# Fitting a helical minibinder to a GyrI-like domain

A protein surface that mixes hydrocarbon with polar and charged groups poses two problems at once: a partner must cover the nonpolar atoms closely and compensate the polar ones for the water it displaces. Such a site, built from helices and loops, lay on the GyrI-like small molecule binding domain-containing protein from Pseudoalteromonas. All structures and outcomes described here were computed, and none came from an assay.

Target sequence: MFLAHGLWRVYMQPPYAYMSLKGAFNKEGVLAFQDDLRAYAGKFPAHSITYGVVDLSEFEMSTADSIEDTRQYFTGVTQRGLKHVDYVGANVLARHVLTQLWQGTATSITFYANMAELVSQQPQHEGNIKRLVEISFKHPD

Starting minibinder of 81 residues: SLEEQLTPEERRVFRQLLRLYSDVFEDYGVPVTPAVEARLLAAIRAARDESAGKSSYERYLRYQRELVAALARIIEDHEQQ

This is the structural model for those sequences.
Amino acid sequence: MFLAHGLWRVYMQPPYAYMSLKGAFNKEGVLAFQDDLRAYAGKFPAHSITYGVVDLSEFEMSTADSIEDTRQYFTGVTQRGLKHVDYVGANVLARHVLTQLWQGTATSITFYANMAELVSQQPQHEGNIKRLVEISFKHPD
Amino acid sequence: SLEEQLTPEERRVFRQLLRLYSDVFEDYGVPVTPAVEARLLAAIRAARDESAGKSSYERYLRYQRELVAALARIIEDHEQQ
């Protein structure tokens, strides 16, 4: 087992989950991130998180061996009622992979170039995004 | 070809990444020219230099980072033409 790589921050206010990813993630980092998300969401009633906002502007990549774990996580959250995810600042490869991973699921996705564009079209997110950016990035343990 | 210039370890990582990004060049209409191959080979050489003396896991991680960055840049440059 290798040290987990990748940084994240998360803020949840039902029905929304907000997160930022930073740097390169390995399999151990993706699993630690998913565990943290499950623990946080567990503080709320079942099925209460139905929308996501994921800031990928500082995200570099995740290793190829982490992609199946990501697919399984996406299947799980779709089954738990996730309806839509707004992605911010994804590079062209991340957009390609994310489109493939969500294809055929009941969850829809949208890509925005940056947070300003997201807030301009989805002004309800402004306050929670301000909360998110004040949270320090978490190191995997 | 590019794969002929790779070590077995590099070739394994390259094939893992191709499986993940398999239709990207076709989807974006990016031809695989000698210039594109040179950019990918330069990314592999950069990964070799940056990982010299490192563990095999650090080399694995570095190869994926450099190749993904090069692939993204090649596609972005092509779309801006």
């Amino acid at each position: 087992m290798f040290l987990a790589h990748g940084l994240w921050r998360v803020y949840m206010q039902p029905p929304y989950a907000y997160m930022s990813l930073k740097g390169a993630f390995n399999k151990e980092g993706v699993l630690a991130f998913q565990d943290d998300l499950r623990a946080y969401a567990g503080k709320f009633p079942a099925h209460s998180i139905t929308y996501g906002v994921v800031d990928l502007s500082e995200f570099e990549m995740s290793t190829a061996d982490s992609i199946e774990d990501t697919r399984q996580y996406f299947t799980g959250v779709t089954q738990r009622g996730l309806k839509h995810v707004d992605y911010v600042g994804a590079n062209v490869l991340a957009r390609h992979v994310l489109t493939q991973l969500w294809q055929g699921t009941a969850t829809s996705i949208t890509f925005y170039a940056n947070m300003a564009e997201l807030v301009s079209q989805q002004p309800q997110h402004e306050g929670n995004i301000k909360r998110l950016v004040e949270i320090s990035f978490k190191h995997p343990d | 070809s590019l794969e002929e210039q790779l070590t077995p370890e590099e070739r394994r990582v390259f094939r893992q990444l191709l499986r993940l990004y398999s239709d990207v060049f076709e989807d974006y209409g990016v031809p695989v020219t000698p210039a594109v191959e040179a950019r990918l080979l330069a990314a592999i050489r950069a990964a070799r230099d940056e990982s010299a003396g490192k563990s095999s896991y650090e080399r694995y991680l570095r190869y994926q980072r450099e190749l993904v960055a090069a692939l993204a840049r090649i596609i972005e440059d092509h779309e801006q033409q």

The binder's first helix lay against target A64, I67, V92, L93, H96 and V97. Its third helix ran from the target loops bearing H5 and N26, past E60 to T63, to V92. Each candidate was made from the best design so far, called the parent. Mutations always refer to the binder, and target residues are marked as such.

## The target loops and the middle of the interface

The first candidate carried L61F, at a third-helix leucine that touched target H5. It was predicted to outperform the starting design by far and became the parent. The phenylalanine kept that contact and also reached target A24, N26 and T63, suggesting that a broad, flat ring covered loop surface that leucine had left open.

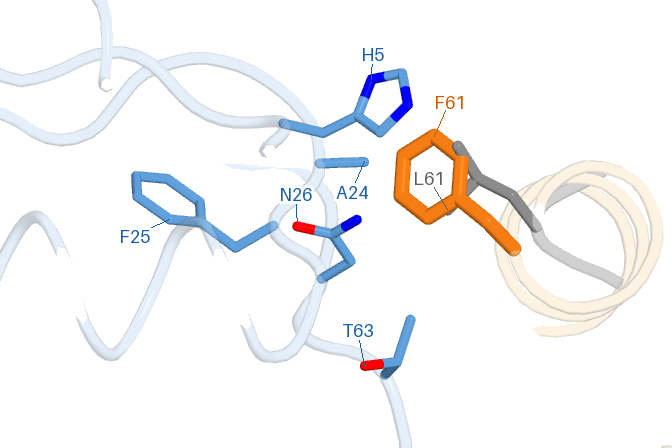
L61F, with the old side chain in gray, the new one in orange, and target H5, A24, F25, N26 and T63 in blue. The close-ups each come from a single predicted structure, whose polar contacts are dashed; the description keeps to bonds found in a majority of the models.

L17Y, A47G and V68T came together. L17 grazed target A64, A47 lay outside the interface, and V68 rested against target M61 and L93. Modelled binding deteriorated. Y17 only brushed target L93, while T68 retained target M61 alone. A hydroxyl among nonpolar neighbours, or a flexible glycine within the second helix, could have been responsible.

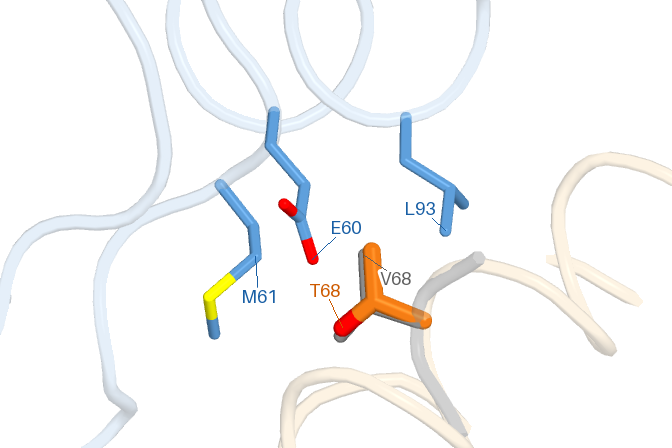
V68T beside target E60, M61 and L93.

Y57H, E58P and F61W altered the residues hydrogen-bonded to target E28 and H5, respectively, and the ring between the loops. Much predicted affinity was lost, and the binder could not be placed reliably. Proline may have disturbed the third helix, or tryptophan may have been too large, but the effects could not be separated.

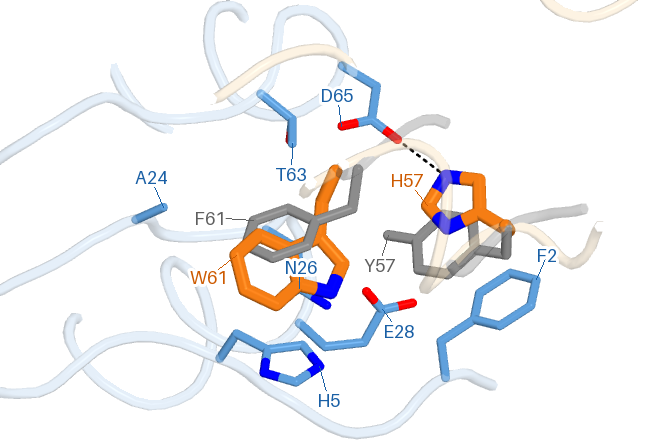
F61W and Y57H with target F2, H5, N26, E28 and T63.

Another candidate combined L20F, E58R and V68T. L20 had touched target A64, I67 and V97, E58 had bonded to target H5, and V68 had met target M61 and L93. It was predicted to underperform the parent severely. F20 found no new partners, R58 lost the hydrogen bond, and T68 again lost target L93, any of which might have contributed.

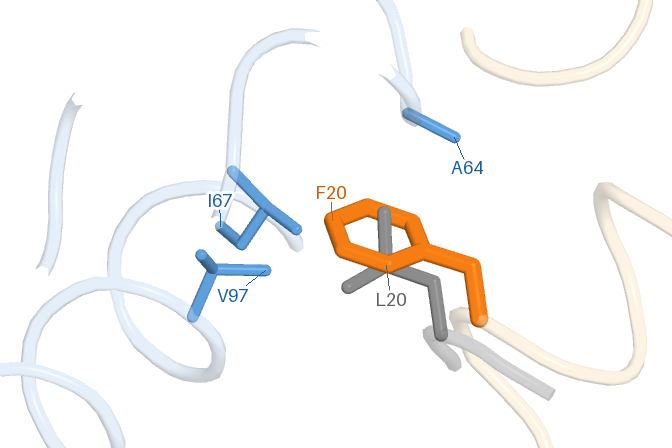
L20F among target A64, I67 and V97.

D23S, V68I and E79R changed an aspartate skimming target H96 and Q100, the same central valine, and a glutamate without a steady partner. Computed binding held steady, and the parent was retained. S23 hydrogen-bonded to target H96, and I68 lay against target M61. A slightly larger hydrocarbon thus seemed tolerable at position 68.

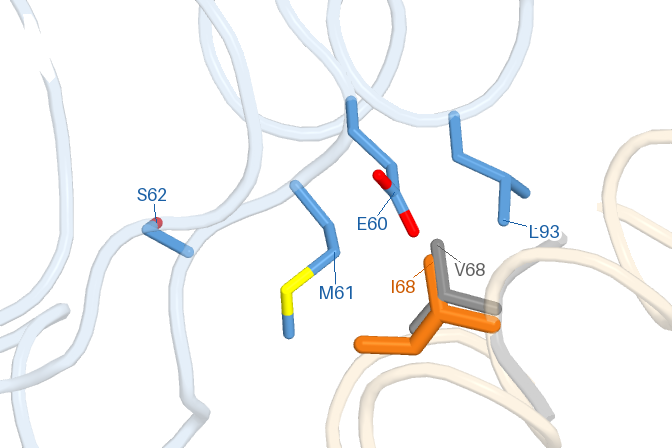
V68I near target E60, M61, S62 and L93.

## The target helices and their borders

L17Y, A72K and H78A replaced the leucine grazing target A64, an alanine against target L93, and a histidine away from the interface. Predicted affinity was gained, and all three were carried forward. This time Y17 lay across target M61, T63 and A64 and hydrogen-bonded to the A64 backbone, while K72 spanned target N91 and L93. Both plausibly helped, although neither was isolated, and the tyrosine had not made these contacts in its earlier setting.

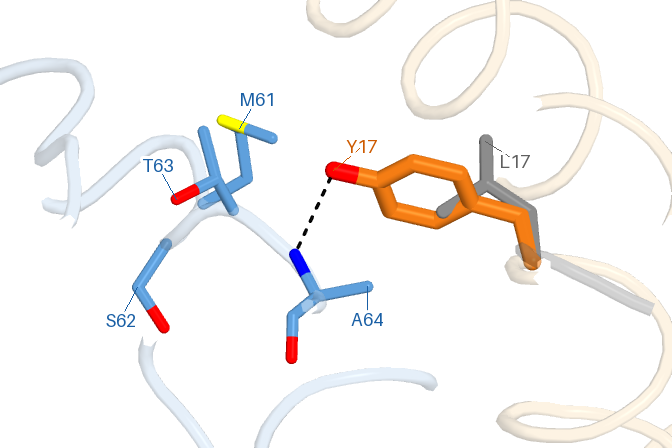
L17Y alongside target M61, S62, T63 and A64.

Y28W, V68T and A69R involved a tyrosine on target V92, the valine on target M61, and an alanine with no partner. The candidate was predicted to fall far below the parent. W28 and T68 kept those contacts and R69 formed a salt bridge with target E60, but Y17 lost its backbone bond and its packing against target M61 and T63. The added ion pair apparently could not compensate.

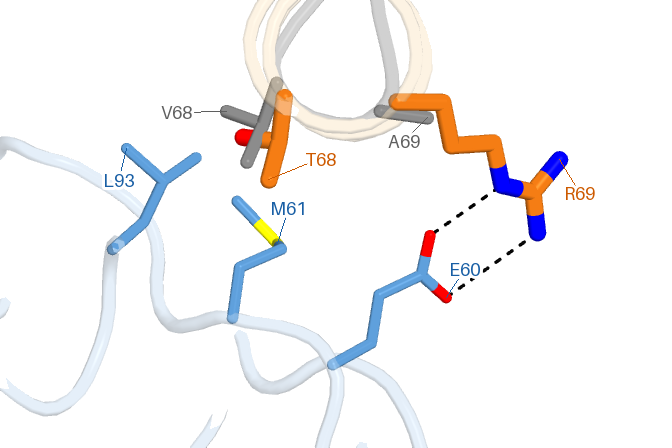
V68T and A69R with target E60, M61 and L93.

Q5L and R12E, at positions lacking steady target contact, accompanied E79M, where glutamate brushed target R95. Binding deteriorated in the model. M79 reached target V92, while binder Q16 and L20 lost contact with target A64. Reversing the charge at position 12 might have affected the first helix indirectly.

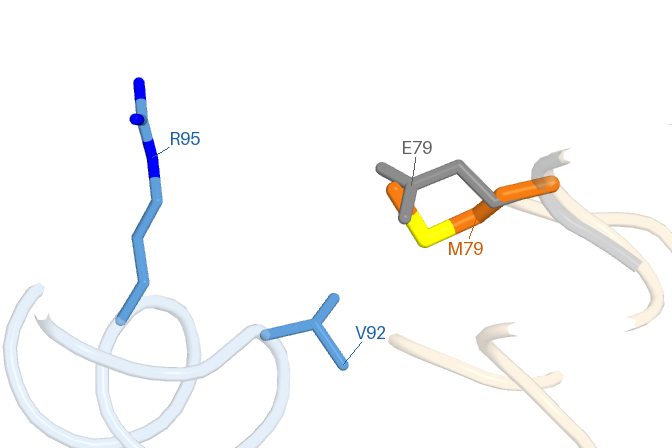
E79M beside target V92 and R95.

L20V, F61M and E76I changed the leucine on target A64, I67 and V97, the ring in the loops, and a glutamate just reaching target V92. A large loss of predicted affinity followed. Although I76 settled against target V92, V20 kept only target I67 and the new methionine only target T63, and Y17 lost its backbone bond. Reduced coverage of two patches was the likely cost.

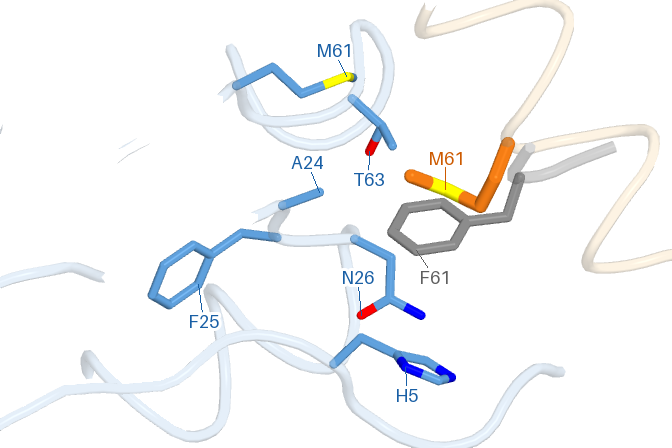
Binder F61M amid target H5, A24, F25, N26, M61 and T63.

Y21K, D23E and Q64N replaced residues lying on target L93 and V97, on H96, and on T63, respectively. The binder was predicted to underperform the parent by a wide margin. N64 still touched target T63, but K21 and E23 had no lasting partners. Lysine was probably a poor substitute for an aromatic ring over aliphatic side chains.

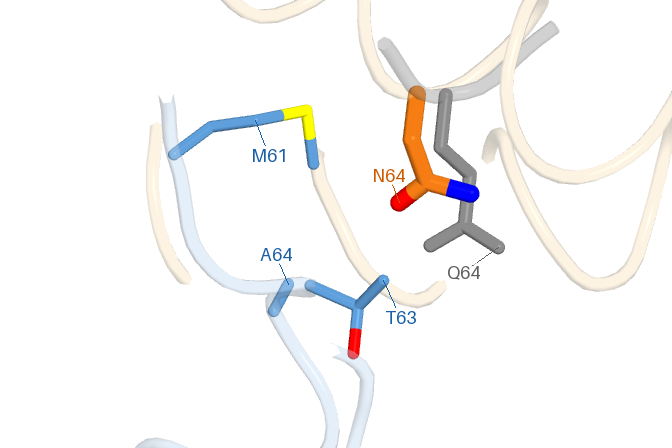
Q64N near target M61, T63 and A64.

## The contact face of the third helix

Y17F, F61K and I75M removed the tyrosine hydroxyl near target A64, replaced the ring in the loops, and altered an isoleucine on target V92. Predicted binding deteriorated sharply, with no dependable arrangement of the complex. Losing a hydrogen bond and pressing a charge into the loops were both plausible causes.

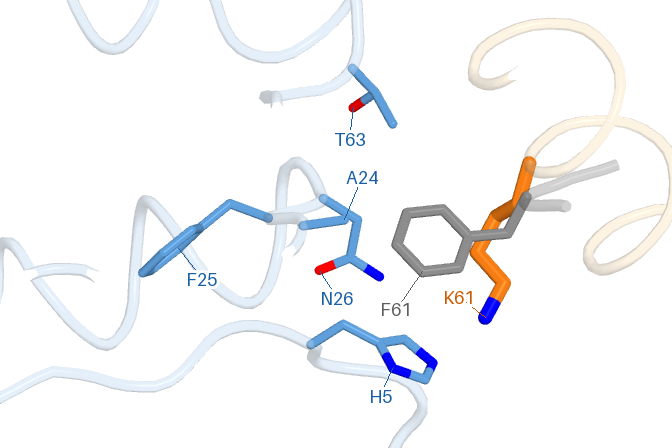
F61K with target H5, A24, F25, N26 and T63.

Y57V, V68M and K72F changed the residues meeting target F2 and N26, M61, and N91 and L93, respectively. Computed affinity fell steeply, and no trustworthy placement emerged. The larger side chains at 68 and 72 may have crowded the interface, though there were no contacts to confirm this.

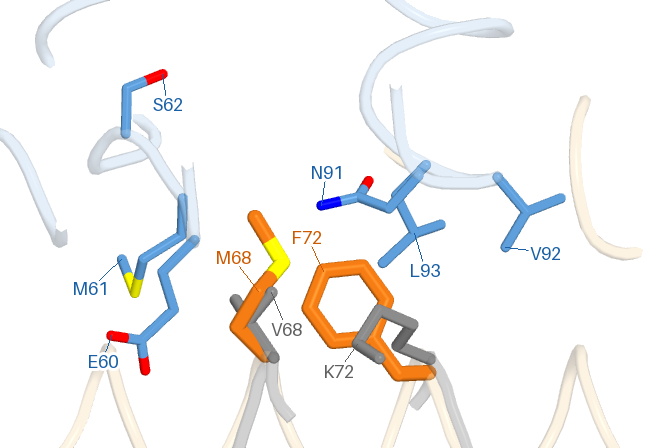
K72F and V68M with target M61, N91, V92 and L93.

Y21F, F61L and K72G trimmed the side chains on target L93 and V97, on the loops, and on target N91 and L93. The candidate was predicted to perform far worse than the parent, and its position was uncertain. Leucine at 61 had allowed a defined complex in the starting design, so the helix-loosening glycine or the missing hydroxyl probably added to its cost.

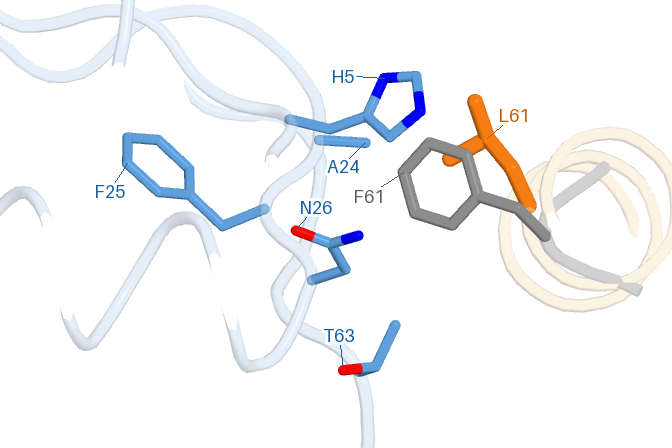
F61L, laid onto the earlier design's pose, with target H5, A24, F25, N26 and T63.

## The rim and the supporting framework

E50L, Y57S and E79M replaced a second-helix glutamate outside the interface, the tyrosine touching target F2 and bonded to N26, and the glutamate near target R95. Modelled binding improved, and this candidate became the parent. L50 and S57 made no steady contact, M79 covered target V92, and binder E58 gained target L3. The tyrosine's contacts appeared dispensable, but no single mutation could be credited, especially as E79M had also occurred in a poorer candidate.

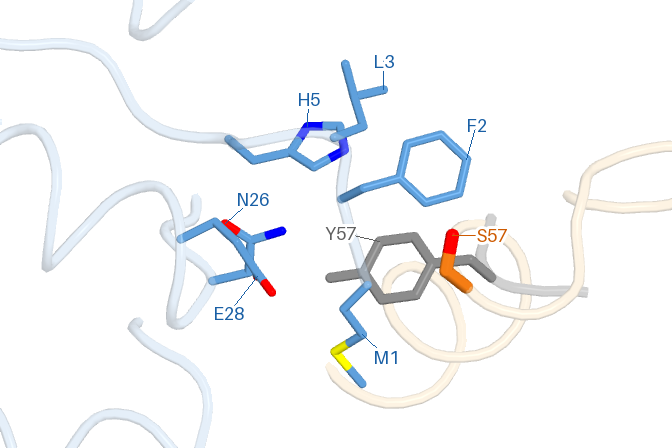
Y57S near target F2, L3, H5, N26 and E28.

L2P alone changed a loop residue near the binder's amino terminus that had no stable target contact. Predicted affinity was lost. Proline made no contact either, and binder V24 gained target L93, so the interface did not explain the decline.

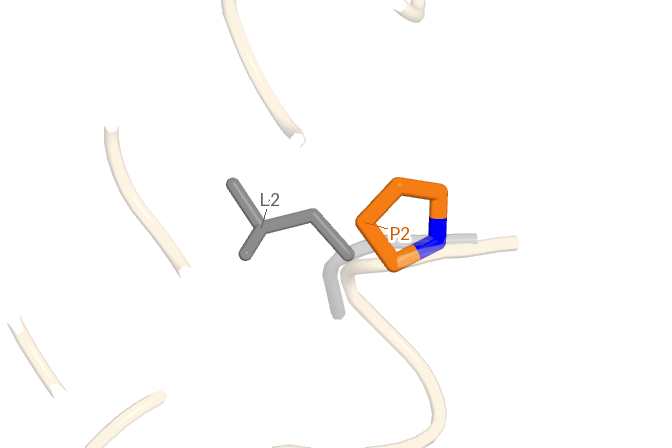
L2P, with no target residue close enough to be drawn.

L71P altered a third-helix leucine that scarcely reached target L93. The binder was predicted to underperform the parent greatly and could not be positioned with confidence. Proline lacks the amide hydrogen that a helix uses for backbone bonding, and it probably distorted the segment carrying binder V68, K72 and I75.

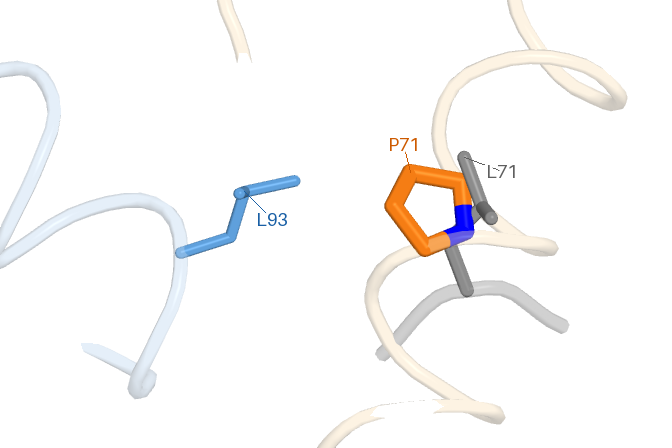
L71P beside target L93.

R12E, R45L and A69R changed one residue in each helix, none in steady contact with the target. Computed binding deteriorated. R69 formed a salt bridge with target E60, but binder R65 lost its own, and F61 lost target F25. One ion pair seemed merely to have displaced another, and removing the two distant arginines may also have mattered.

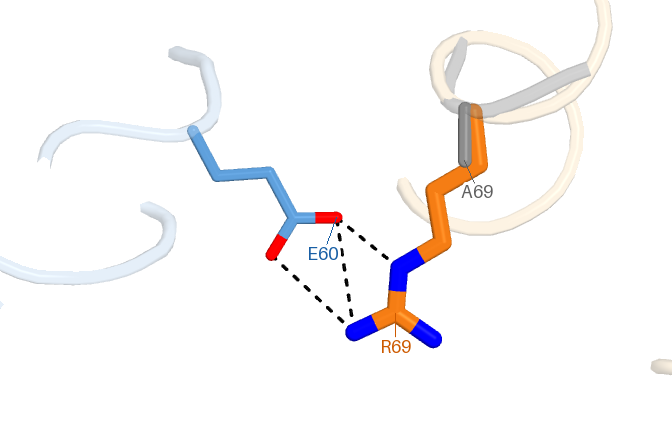
A69R and target E60.

D23G removed a first-helix side chain resting on target H96. Predicted affinity was neither gained nor lost, and the parent stayed. Glycine barely reached that histidine, while binder V24 picked up target L93, suggesting that the aspartate contributed little on balance.

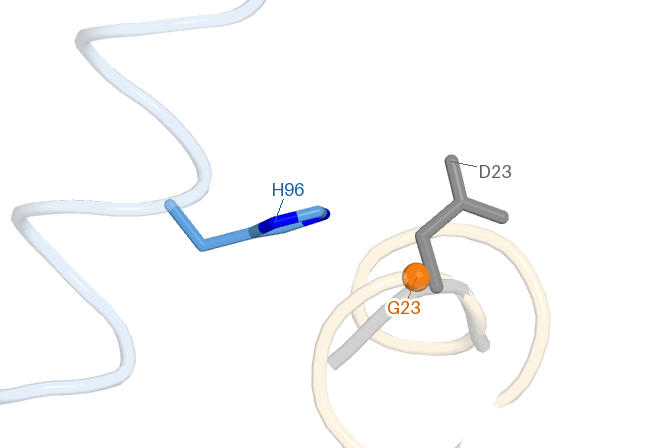
D23G next to target H96.

K72I replaced the lysine spanning target N91 and L93. The candidate was predicted to underperform the parent. Isoleucine kept both partners, but Y17 lost target M61 and T63, and L20 lost target V97, despite new contacts for binder Q64 and R65. A side chain branched close to the backbone may have shifted the fit at the first helix's expense.

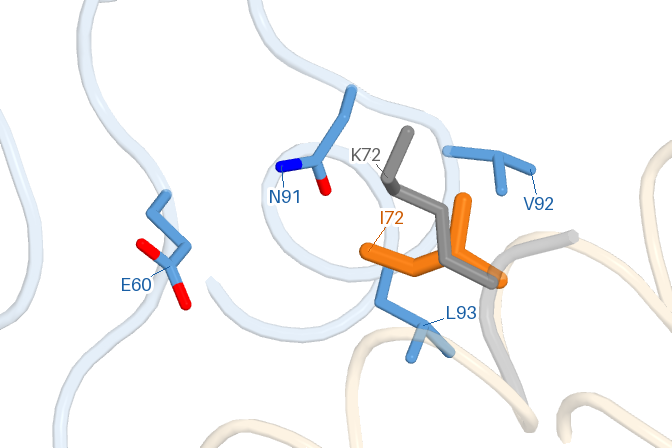
K72I with target E60, N91, V92 and L93.

## The interface as a whole

The best design carried L17Y, E50L, Y57S, L61F, A72K, H78A and E79M. It was predicted to bind far better than the start, through a confidently modelled interface.

Final sequence: SLEEQLTPEERRVFRQYLRLYSDVFEDYGVPVTPAVEARLLAAIRAARDLSAGKSSSERYFRYQRELVAALKRIIEDAMQQ

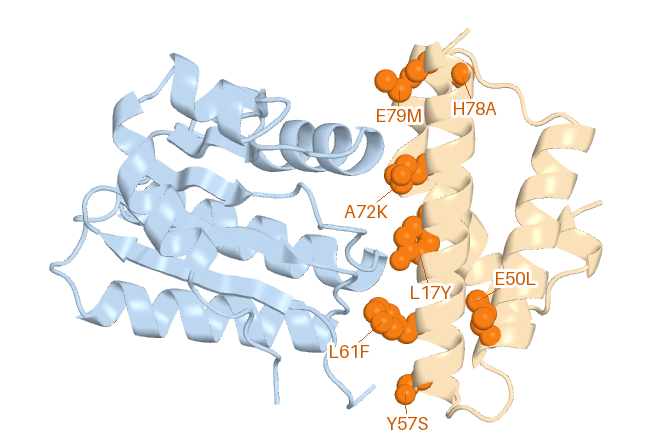
The final complex, with the target in pale blue, the binder in pale orange, and side chains differing from the start as orange spheres.

The predictions most clearly favored phenylalanine at binder position 61, against target H5, A24, F25, N26 and T63, and they preferred lysine to isoleucine at 72, beside target N91 and L93. Evidence from combined mutations also supported a tyrosine at 17 bonded to the target A64 backbone, leucine at 20, tyrosine at 21 over target L93 and V97, and valine or isoleucine at 68 against target M61. Binder Y28, I75 and M79 supplied nonpolar cover for target V92, and R65 paired with target E60, whereas positions 23 and 57 tolerated small residues.

The predictions disfavored proline at 71 and, less strongly, at 2. Candidates with threonine at 68, lysine at 21 or 61, or a second arginine facing target E60 also fared poorly, though always alongside other mutations. Overall, the models favored intact helices presenting closely fitted aromatic and aliphatic side chains.